# Tuning a helical minibinder against a Fictibacillus DUF1722 protein

The starting design was a helical minibinder of 94 residues, aimed at a DUF1722 domain-containing protein from Fictibacillus.

Starting binder: MTMSAETRDLLEQVIDLMFIIDAGDDDASVRAARARYARAADRAIELARRDGDDELLDDLERAKRHVPNPSDGEADEVKERLSERFERDVEAAQ

Target, possibly one domain of the full protein: MKKQAQQLWTIQKYNVMAKGYAHYKEVQGLLREASAEEDFAAVIEKIQYFEQLKYEKKAVINTLEHIWGYFKKQAEVEEKEAFFAALEEYRKNGDDFSSKPPAAPVSALHKLLEKYPSSYLEKSAFLKENLADDKLLCQP

Predicted complex (target, then binder):
């Protein structure tokens, strides 16, 4: 169960953080104390529970800023301006709670990831969601 | 070539500790985990150097410089590299 819990956490860490920083801290605490198979099963269940929550705007902004940190030394001025413009629009006009991450700032981070690859971020479910791919999978 | 069983065990310990450390936290269990991390990393570096495994050596030294922190992309990158190396080595040893 340990490897499964670690793999799921790699995929879902930023989703959980974007739903509440306290939720992120709770999972980290469970992982730190885990030793038996039942402990790692409990970690997986907790992550899956938090996956079902809505994104909270304050937590999403915090998460976007953490992910921006991966790129801040490499990004060009125009890329930085585009990301922070999208972030500011979301801060002003975004819903307090949502079932989807905000399209514009996530799209800006996805473009940065295409130009400045990160194996870790490429596994992140929070970043894999984008409106273009969702259109291919959405059927009424 | 597969790594020694001792090196593989130390690499697993380093990776496991990278999942539980947060450099922003200062409670006793985090401090203990950081101390274990430093010891396991130093030992694994010794073995990587002995074996001439330059890629593993470089990644382990990056892991020492970049203690896990949610805002440190370098720590996440090296954790991913070490994890992939571990999984490849486990698969090859089966």
């Amino acid at each position: 169960m340990k490897k499964q819990a670690q793999q799921l956490w790699t995929i879902q860490k930023y989703n959980v953080m974007a739903k509440g920083y306290a939720h992120y801290k709770e999972v980290q605490g469970l992982l730190r104390e885990a030793s038996a198979e039942e402990d790692f099963a409990a970690v997986i269940e907790k992550i899956q529970y938090f996956e079902q929550l809505k994104y909270e705007k304050k937590a999403v902004i915090n998460t976007l800023e953490h992910i921006w940190g991966y790129f801040k030394k490499q990004a060009e001025v125009e890329e930085k301006e585009a990301f922070f413009a999208a972030l500011e629009e979301y801060r002003k006009n975004g819903d307090d709670f949502s079932s989807k991450p905000p399209a514009a700032p996530v799209s800006a981070l996805h473009k940065l990831l295409e130009k400045y690859p990160s194996s870790y971020l490429e596994k992140s479910a929070f970043l894999k969601e984008n409106l273009a791919d969702d259109k291919l999978l959405c059927q009424p | 070539m597969t790594m020694s069983a001792e090196t593989r065990d130390l690499l697993e310990q380093v990776i496991d500790l990278m999942f539980i450390i947060d450099a922003g936290d200062d409670d006793a269990s985090v401090r203990a985990a950081r101390a274990r991390y430093a010891r396991a990393a130093d030992r694994a570096i010794e073995l990587a150097r002995r074996d001439g495994d330059d890629e593993l050596l470089d990644d382990l030294e990056r892991a020492k410089r970049h203690v896990p922190n949610p805002s440190d992309g370098e720590a996440d990158e090296v954790k991913e590299r070490l994890s992939e190396r571990f999984e490849r080595d486990v698969e090859a040893a089966q």

Binder helix 1 and the loop after it lay against target Lys2, Lys3, Gln6, Lys25 and Arg32, offering several acidic side chains. Binder helix 4 and the loop before it met target Lys13, Tyr24, His66, Tyr70 and the stretch from Ser118 to Lys123.

All structures and verdicts on binding here were computed, not measured. Each trial mutated the binder and was compared with the incumbent, the best design up to that point.

## Around helix 4 and its approach loop

Trial 1 introduced p.Pro70Val/p.Asp76Glu/p.Glu77Lys. Pro70 had rested on target Tyr24, Asp76 had engaged target Lys13, Tyr70 and Tyr120, and Glu77 had hydrogen-bonded to target Ser118 and the Ser119 backbone. The set was predicted to be strongly deleterious, and no reliable complex emerged. Lysine cannot accept hydrogen bonds as glutamate does, a plausible cause, though any of the mutations could have contributed.

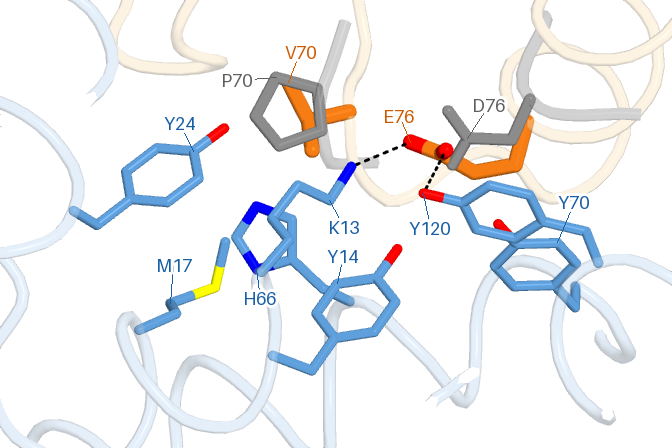
The p.Asp76Glu and p.Pro70Val sites near target Lys13, Tyr24, Tyr70 and Tyr120, with old side chains gray, new ones orange and target residues blue. Dashes in these pictures mark polar contacts in a single prediction; the text goes by what most predictions agree on, which may be fewer bonds.

In trial 2, p.Ser71Tyr/p.Lys79Tyr replaced a serine hydrogen-bonded to target His66 and a lysine close to the like charge of target Lys13. The variant was far inferior by the score, with no dependable placement. Any relief from repulsion was perhaps outweighed by the bulk of the rings.

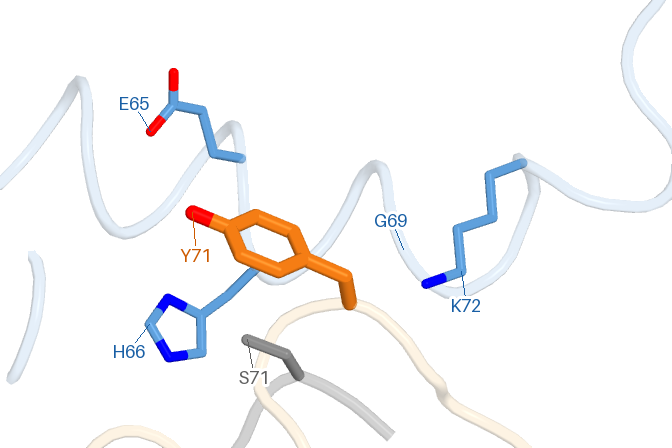
The p.Ser71Tyr site beside target Glu65, His66, Gly69 and Lys72.

Trial 3 tested p.Asp76Asn/p.Glu87Leu. Asp76 had formed a salt bridge with target Lys13 besides contacting the two tyrosines, while Glu87 only grazed target Lys3. The pair was predicted to be beneficial and became the incumbent. Asn76 gave up the salt bridge but kept the hydrogen bond to target Tyr70 and the packing on Tyr70 and Tyr120. Leu87 merely brushed target Gln7. Binder Pro70 now reached target Met17, and Glu77 bonded to the target's Tyr120 backbone. A neutral amide may be easier to bury among aromatic rings, although neither mutation was tested alone.

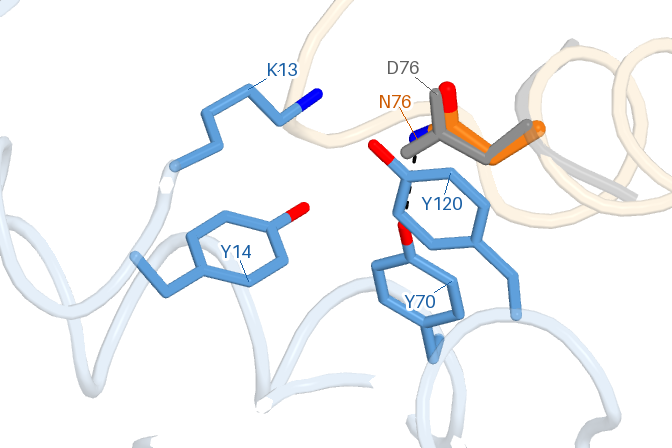
The p.Asp76Asn site among target Lys13, Tyr14, Tyr70 and Tyr120.

Trial 4, p.Ile20Tyr/p.Asn76Val/p.Glu77Trp, altered an isoleucine lying on target Arg32 and the residues hydrogen-bonded to target Tyr70 and the Ser118–Tyr120 segment. It was expected to hurt badly, and the binder's position became uncertain. Valine and tryptophan probably could not reproduce those polar contacts.

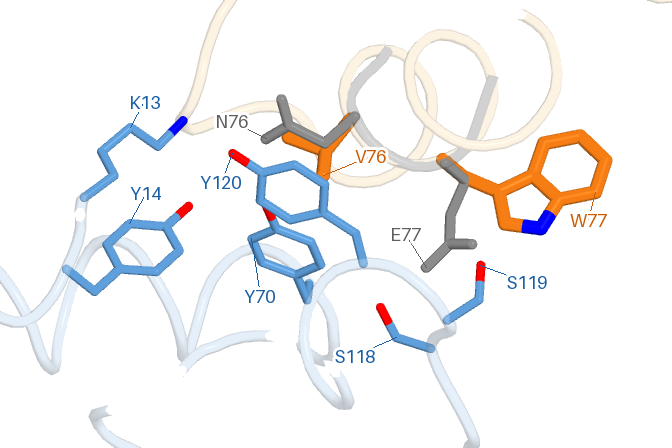
The p.Glu77Trp and p.Asn76Val sites, overlaid on the earlier pose, near target Tyr70, Ser118, Ser119 and Tyr120.

Trial 5 brought p.Ser71Asp/p.Gly73Pro. In the incumbent, Ser71 barely reached target His66 and Gly69, and Gly73 barely reached target Tyr70. This variant was superior by the score and was carried forward. Asp71 hydrogen-bonded to His66, and Pro73 packed against Tyr70. Across the interface, binder Asp22 and Ala23 gained contacts with target Gln28, and Ala23 with Arg32, while salt bridges to target Lys25 and the packing of binder Ile20 on Arg32 disappeared. Proline may have stiffened the start of helix 4 while supplying a compact nonpolar surface, but the credit belonged to the pair.

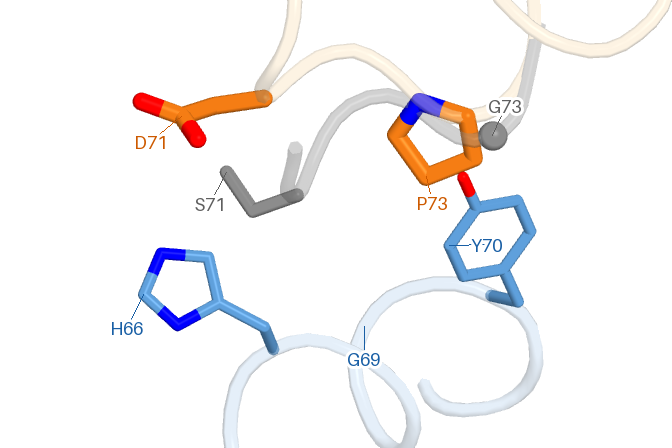
The p.Ser71Asp and p.Gly73Pro sites facing target His66, Gly69 and Tyr70.

Trial 6 combined p.Met3Leu/p.Glu80Ala/p.Phe86Tyr. Met3 had no lasting contact, Glu80 lay on target Ser119 and Tyr120 and paired with Lys123, and Phe86 touched target Lys3. The set was predicted to be neutral, so the incumbent stayed. Ala80 still packed on Ser119 and Tyr120, Tyr86 still met Lys3, and binder Pro73 added contact with target Gly69. The salt bridge at position 80 therefore appeared dispensable in this combination.

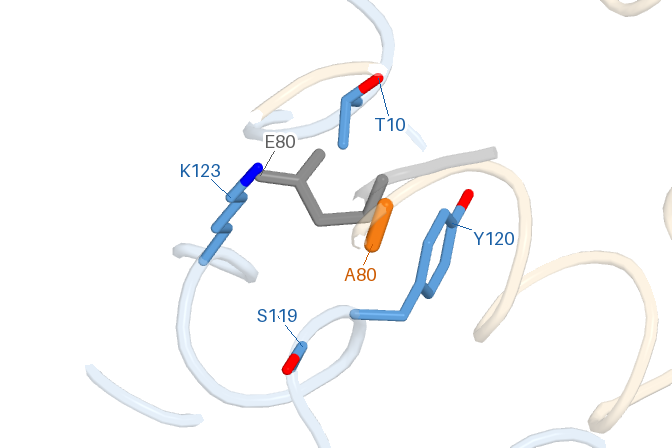
The p.Glu80Ala site near target Ser119, Tyr120 and Lys123.

With p.Pro73Val/p.Glu77Arg, trial 7 changed the proline on target Tyr70 and the glutamate bonded to target Ser118, Ser119 and Tyr120. The score placed it far below the incumbent, and no trustworthy pose was found. Like lysine and tryptophan, arginine is ill-suited to accepting hydrogen bonds from serines and backbone amides, though losing the proline may also have mattered.

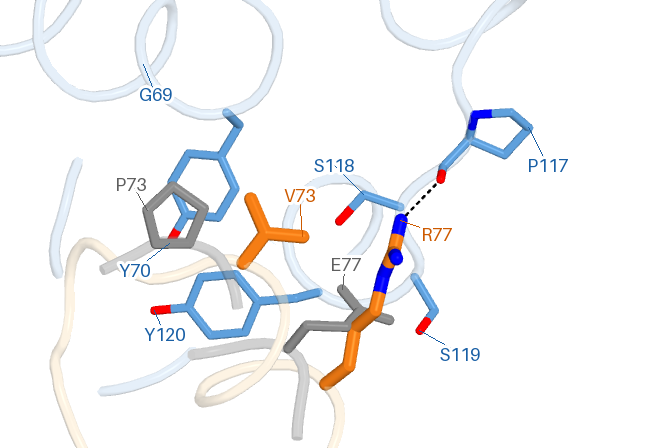
The p.Glu77Arg and p.Pro73Val sites beside target Tyr70, Ser118, Ser119 and Tyr120.

## Around helix 1 and the basic face

Trial 8 made p.Glu12Asp/p.Asp25Trp. Glu12 had paired with target Lys2 and leaned on Lys3, and Asp25 had paired with target Arg32. The mutations were expected to hurt severely, leaving no credible complex. The shorter acid may have fallen short of the lysines, and tryptophan removed a charge partner for the arginine.

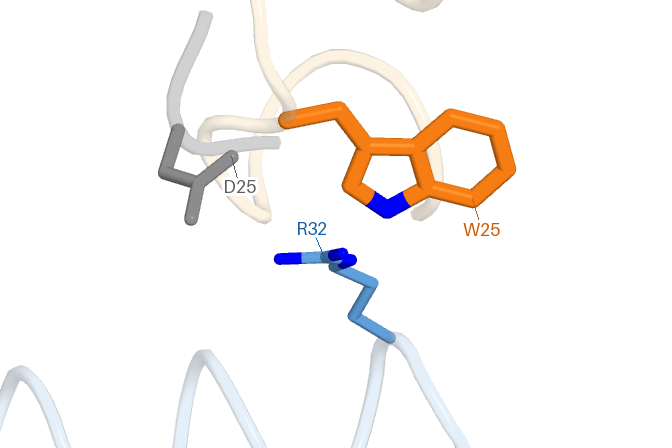
The p.Asp25Trp site next to target Arg32.

Trial 9 tried p.Ser29Arg/p.Val67Ala/p.Phe86Tyr. Neither Ser29 nor Val67 consistently touched the target, and Phe86 rested on target Lys3. The variant was about level by the score and was not adopted. Arg29 hydrogen-bonded to the backbone of target Arg32, Tyr86 kept its packing, and binder Pro73 again met target Gly69. A new bond at an exposed edge may add little when it competes with water.

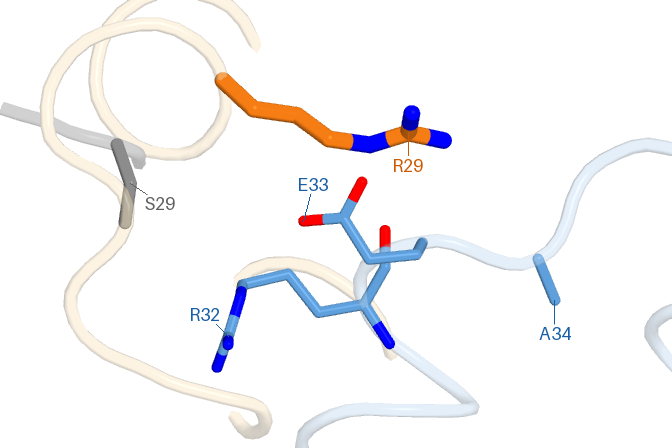
The p.Ser29Arg site, with the old binder overlaid on the new pose, near target Arg32, Glu33 and Ala34.

In trial 10 came p.Asp22Asn/p.Ala23Trp. Asp22 had a backbone hydrogen bond with target Gln28, while Ala23 nestled against Gln28 and Arg32, with a backbone bond to the latter. The prediction was strongly deleterious, without a settled pose. Tryptophan may have crowded this close approach, and asparagine removed a negative charge facing a basic surface.

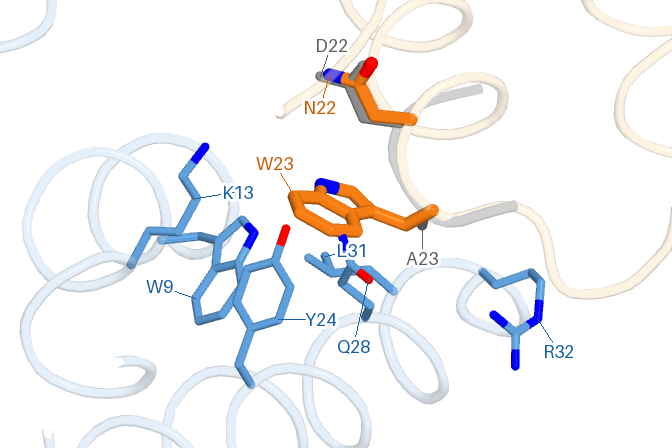
The p.Ala23Trp and p.Asp22Asn sites, overlaid on the earlier pose, near target Lys13, Gln28 and Arg32.

Trial 11 applied p.Glu12Leu/p.Asp16Tyr. Both acids had contacted target Lys2 and Lys3, and Asp16 also hydrogen-bonded to target Gln6. This design was far inferior by the score and could not be placed reliably. Stripping the countercharges from the lysines was the likeliest cause.

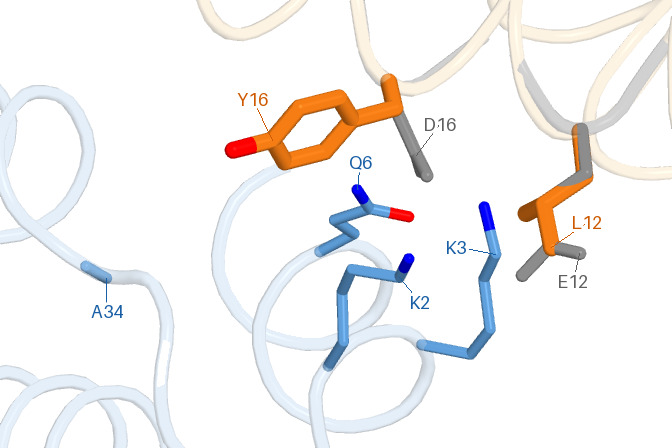
The p.Asp16Tyr and p.Glu12Leu sites, overlaid on the earlier pose, facing target Lys2, Lys3 and Gln6.

## Around target Lys13 and the flanking patches

Trial 12 carried p.Pro70Gln/p.Glu80Tyr. Pro70 had a backbone hydrogen bond with target Lys13, and Glu80 contacted target Ser119, Tyr120 and Lys123. The pair was expected to hurt greatly, although a complex was still modelled. Gln70 kept the backbone bond and touched target Tyr24, while Tyr80 kept the packing without the salt bridge. Elsewhere, bonds from binder Ala23, Glu77 and Glu84 to target Arg32, Ser119 and Lys123, respectively, were lost. Since alanine had been tolerated at position 80, added bulk seemed a better explanation than lost charge.

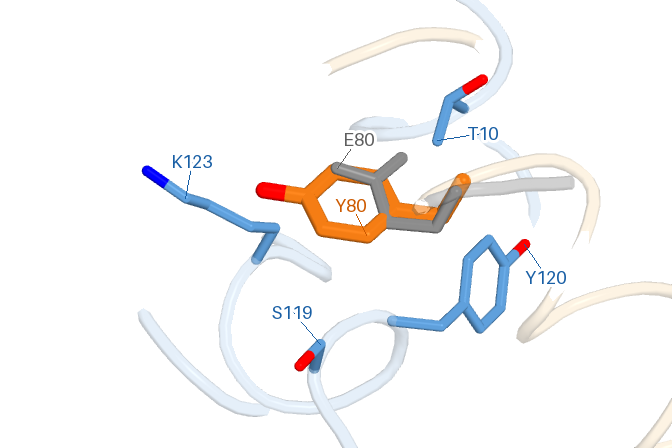
The p.Glu80Tyr site near target Ser119, Tyr120 and Lys123.

Trial 13, p.Asp16Glu/p.Asp22Asn, lengthened the acid held by target Lys2, Lys3 and Gln6 and neutralized the residue whose backbone bonded to target Gln28. It was predicted to be highly deleterious, with no convincing pose. Asn22 had now appeared in two poor variants, which cast suspicion on losing that charge, but Glu16 might also have overshot its partners.

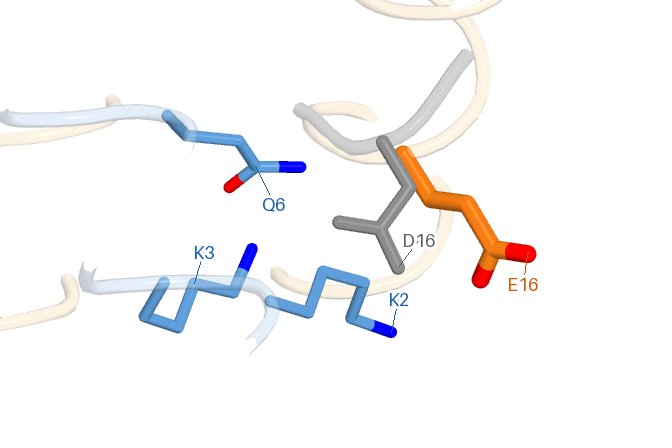
The p.Asp16Glu site, overlaid on the earlier pose, beside target Lys2, Lys3 and Gln6.

Trial 14 introduced p.Asp22Glu/p.Asp27Ser/p.Pro70Gly. Asp22 and Pro70 had backbone bonds with target Gln28 and Lys13, respectively, and Asp27 had no stable contact. The set was expected to help and became the incumbent. Glu22 kept the backbone bond, added hydrogen bonds to target Trp9 and Gln28, and formed a salt bridge with Lys13. Ser27 skimmed target Arg32, and Gly70 made no steady contact. Binder Ile20 and Ser29 packed on Arg32, Ala23 moved its backbone bond from Arg32 to target Lys25, and Glu12 lost its salt bridge with target Lys2. The longer acid probably reached partners that aspartate could not, perhaps with glycine making room, though no mutation was isolated.

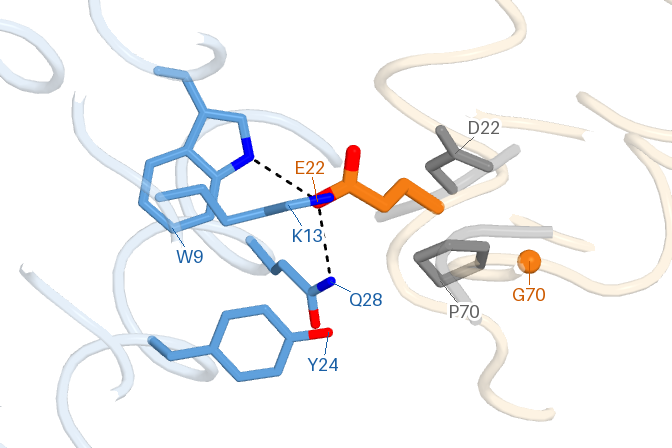
The p.Asp22Glu and p.Pro70Gly sites around target Trp9, Lys13, Tyr24 and Gln28.

In trial 15, p.Pro73Trp/p.Glu84Tyr replaced the proline against target Gly69 and Tyr70 and a glutamate paired with target Lys123. By the score it was greatly inferior, and its placement was unreliable. As with valine, the proline's rigidity and fit may have been missed, now alongside a lost salt bridge.

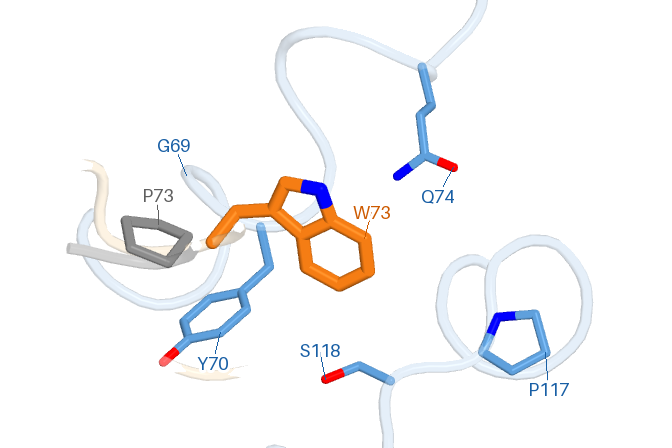
The p.Pro73Trp site, overlaid on the earlier pose, near target Gly69, Tyr70 and Pro117.

Trial 16 tested p.Glu22Thr/p.Asp71Val/p.Glu80Trp. Glu22 and Asp71 both paired with target Lys13, the former also bonding to target Trp9 and Gln28 and the latter to Tyr24. Glu80 paired with target Lys123. The combination was predicted to be severely deleterious and yielded no dependable complex. It probably deprived Lys13 of its acidic partners while crowding position 80.

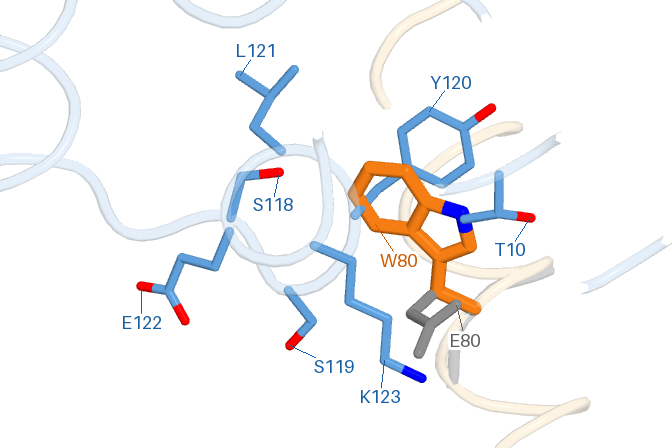
The p.Glu80Trp site, overlaid on the earlier pose, near target Ser119, Tyr120 and Lys123.

## What the target asked of a binder

The best design came from trial 14 and carried p.Asp22Glu/p.Asp27Ser/p.Pro70Gly/p.Ser71Asp/p.Gly73Pro/p.Asp76Asn/p.Glu87Leu. It was far superior to the start by the score, with a confidently predicted interface.

Final binder: MTMSAETRDLLEQVIDLMFIIEAGDDSASVRAARARYARAADRAIELARRDGDDELLDDLERAKRHVPNGDDPEANEVKERLSERFLRDVEAAQ

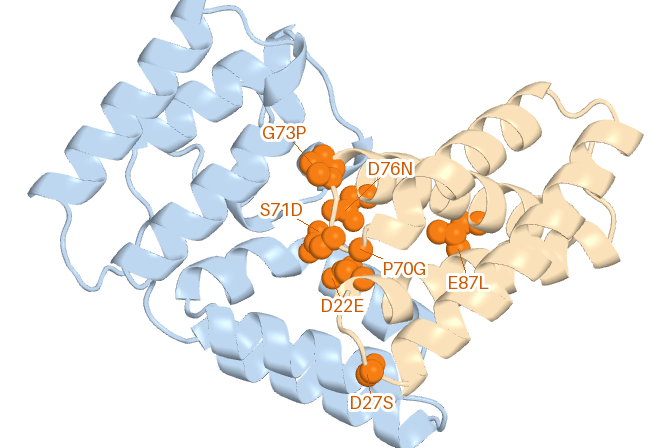
The final complex, with the target pale blue, the binder pale orange and side chains that differ from the start as orange spheres.

The predictions favored acids of suitable length opposite the target's positive charges: binder Glu12 and Asp16 at target Lys2 and Lys3, Glu22 and Asp71 at Lys13, Asp25 at Arg32, and Glu84 at Lys123. Binder Phe19 supplied packing on target Gln6 and Trp9, as Ile20, Ala23 and Val30 did on Arg32. At the target's Tyr70 and Tyr120, the predictions favored compact binder residues, Pro73 and Asn76, with Glu77 accepting hydrogen bonds from the target's Ser118–Tyr120 segment. Binder position 80 tolerated glutamate or alanine, and position 86 phenylalanine or tyrosine.

They disfavored a positive charge at binder position 77, an uncharged residue at 22, stripping the acids from 12 and 16, and large rings at 23, 25, 71, 73, 77 or 80. Because mutations always came in groups, each preference remained an inference from combinations.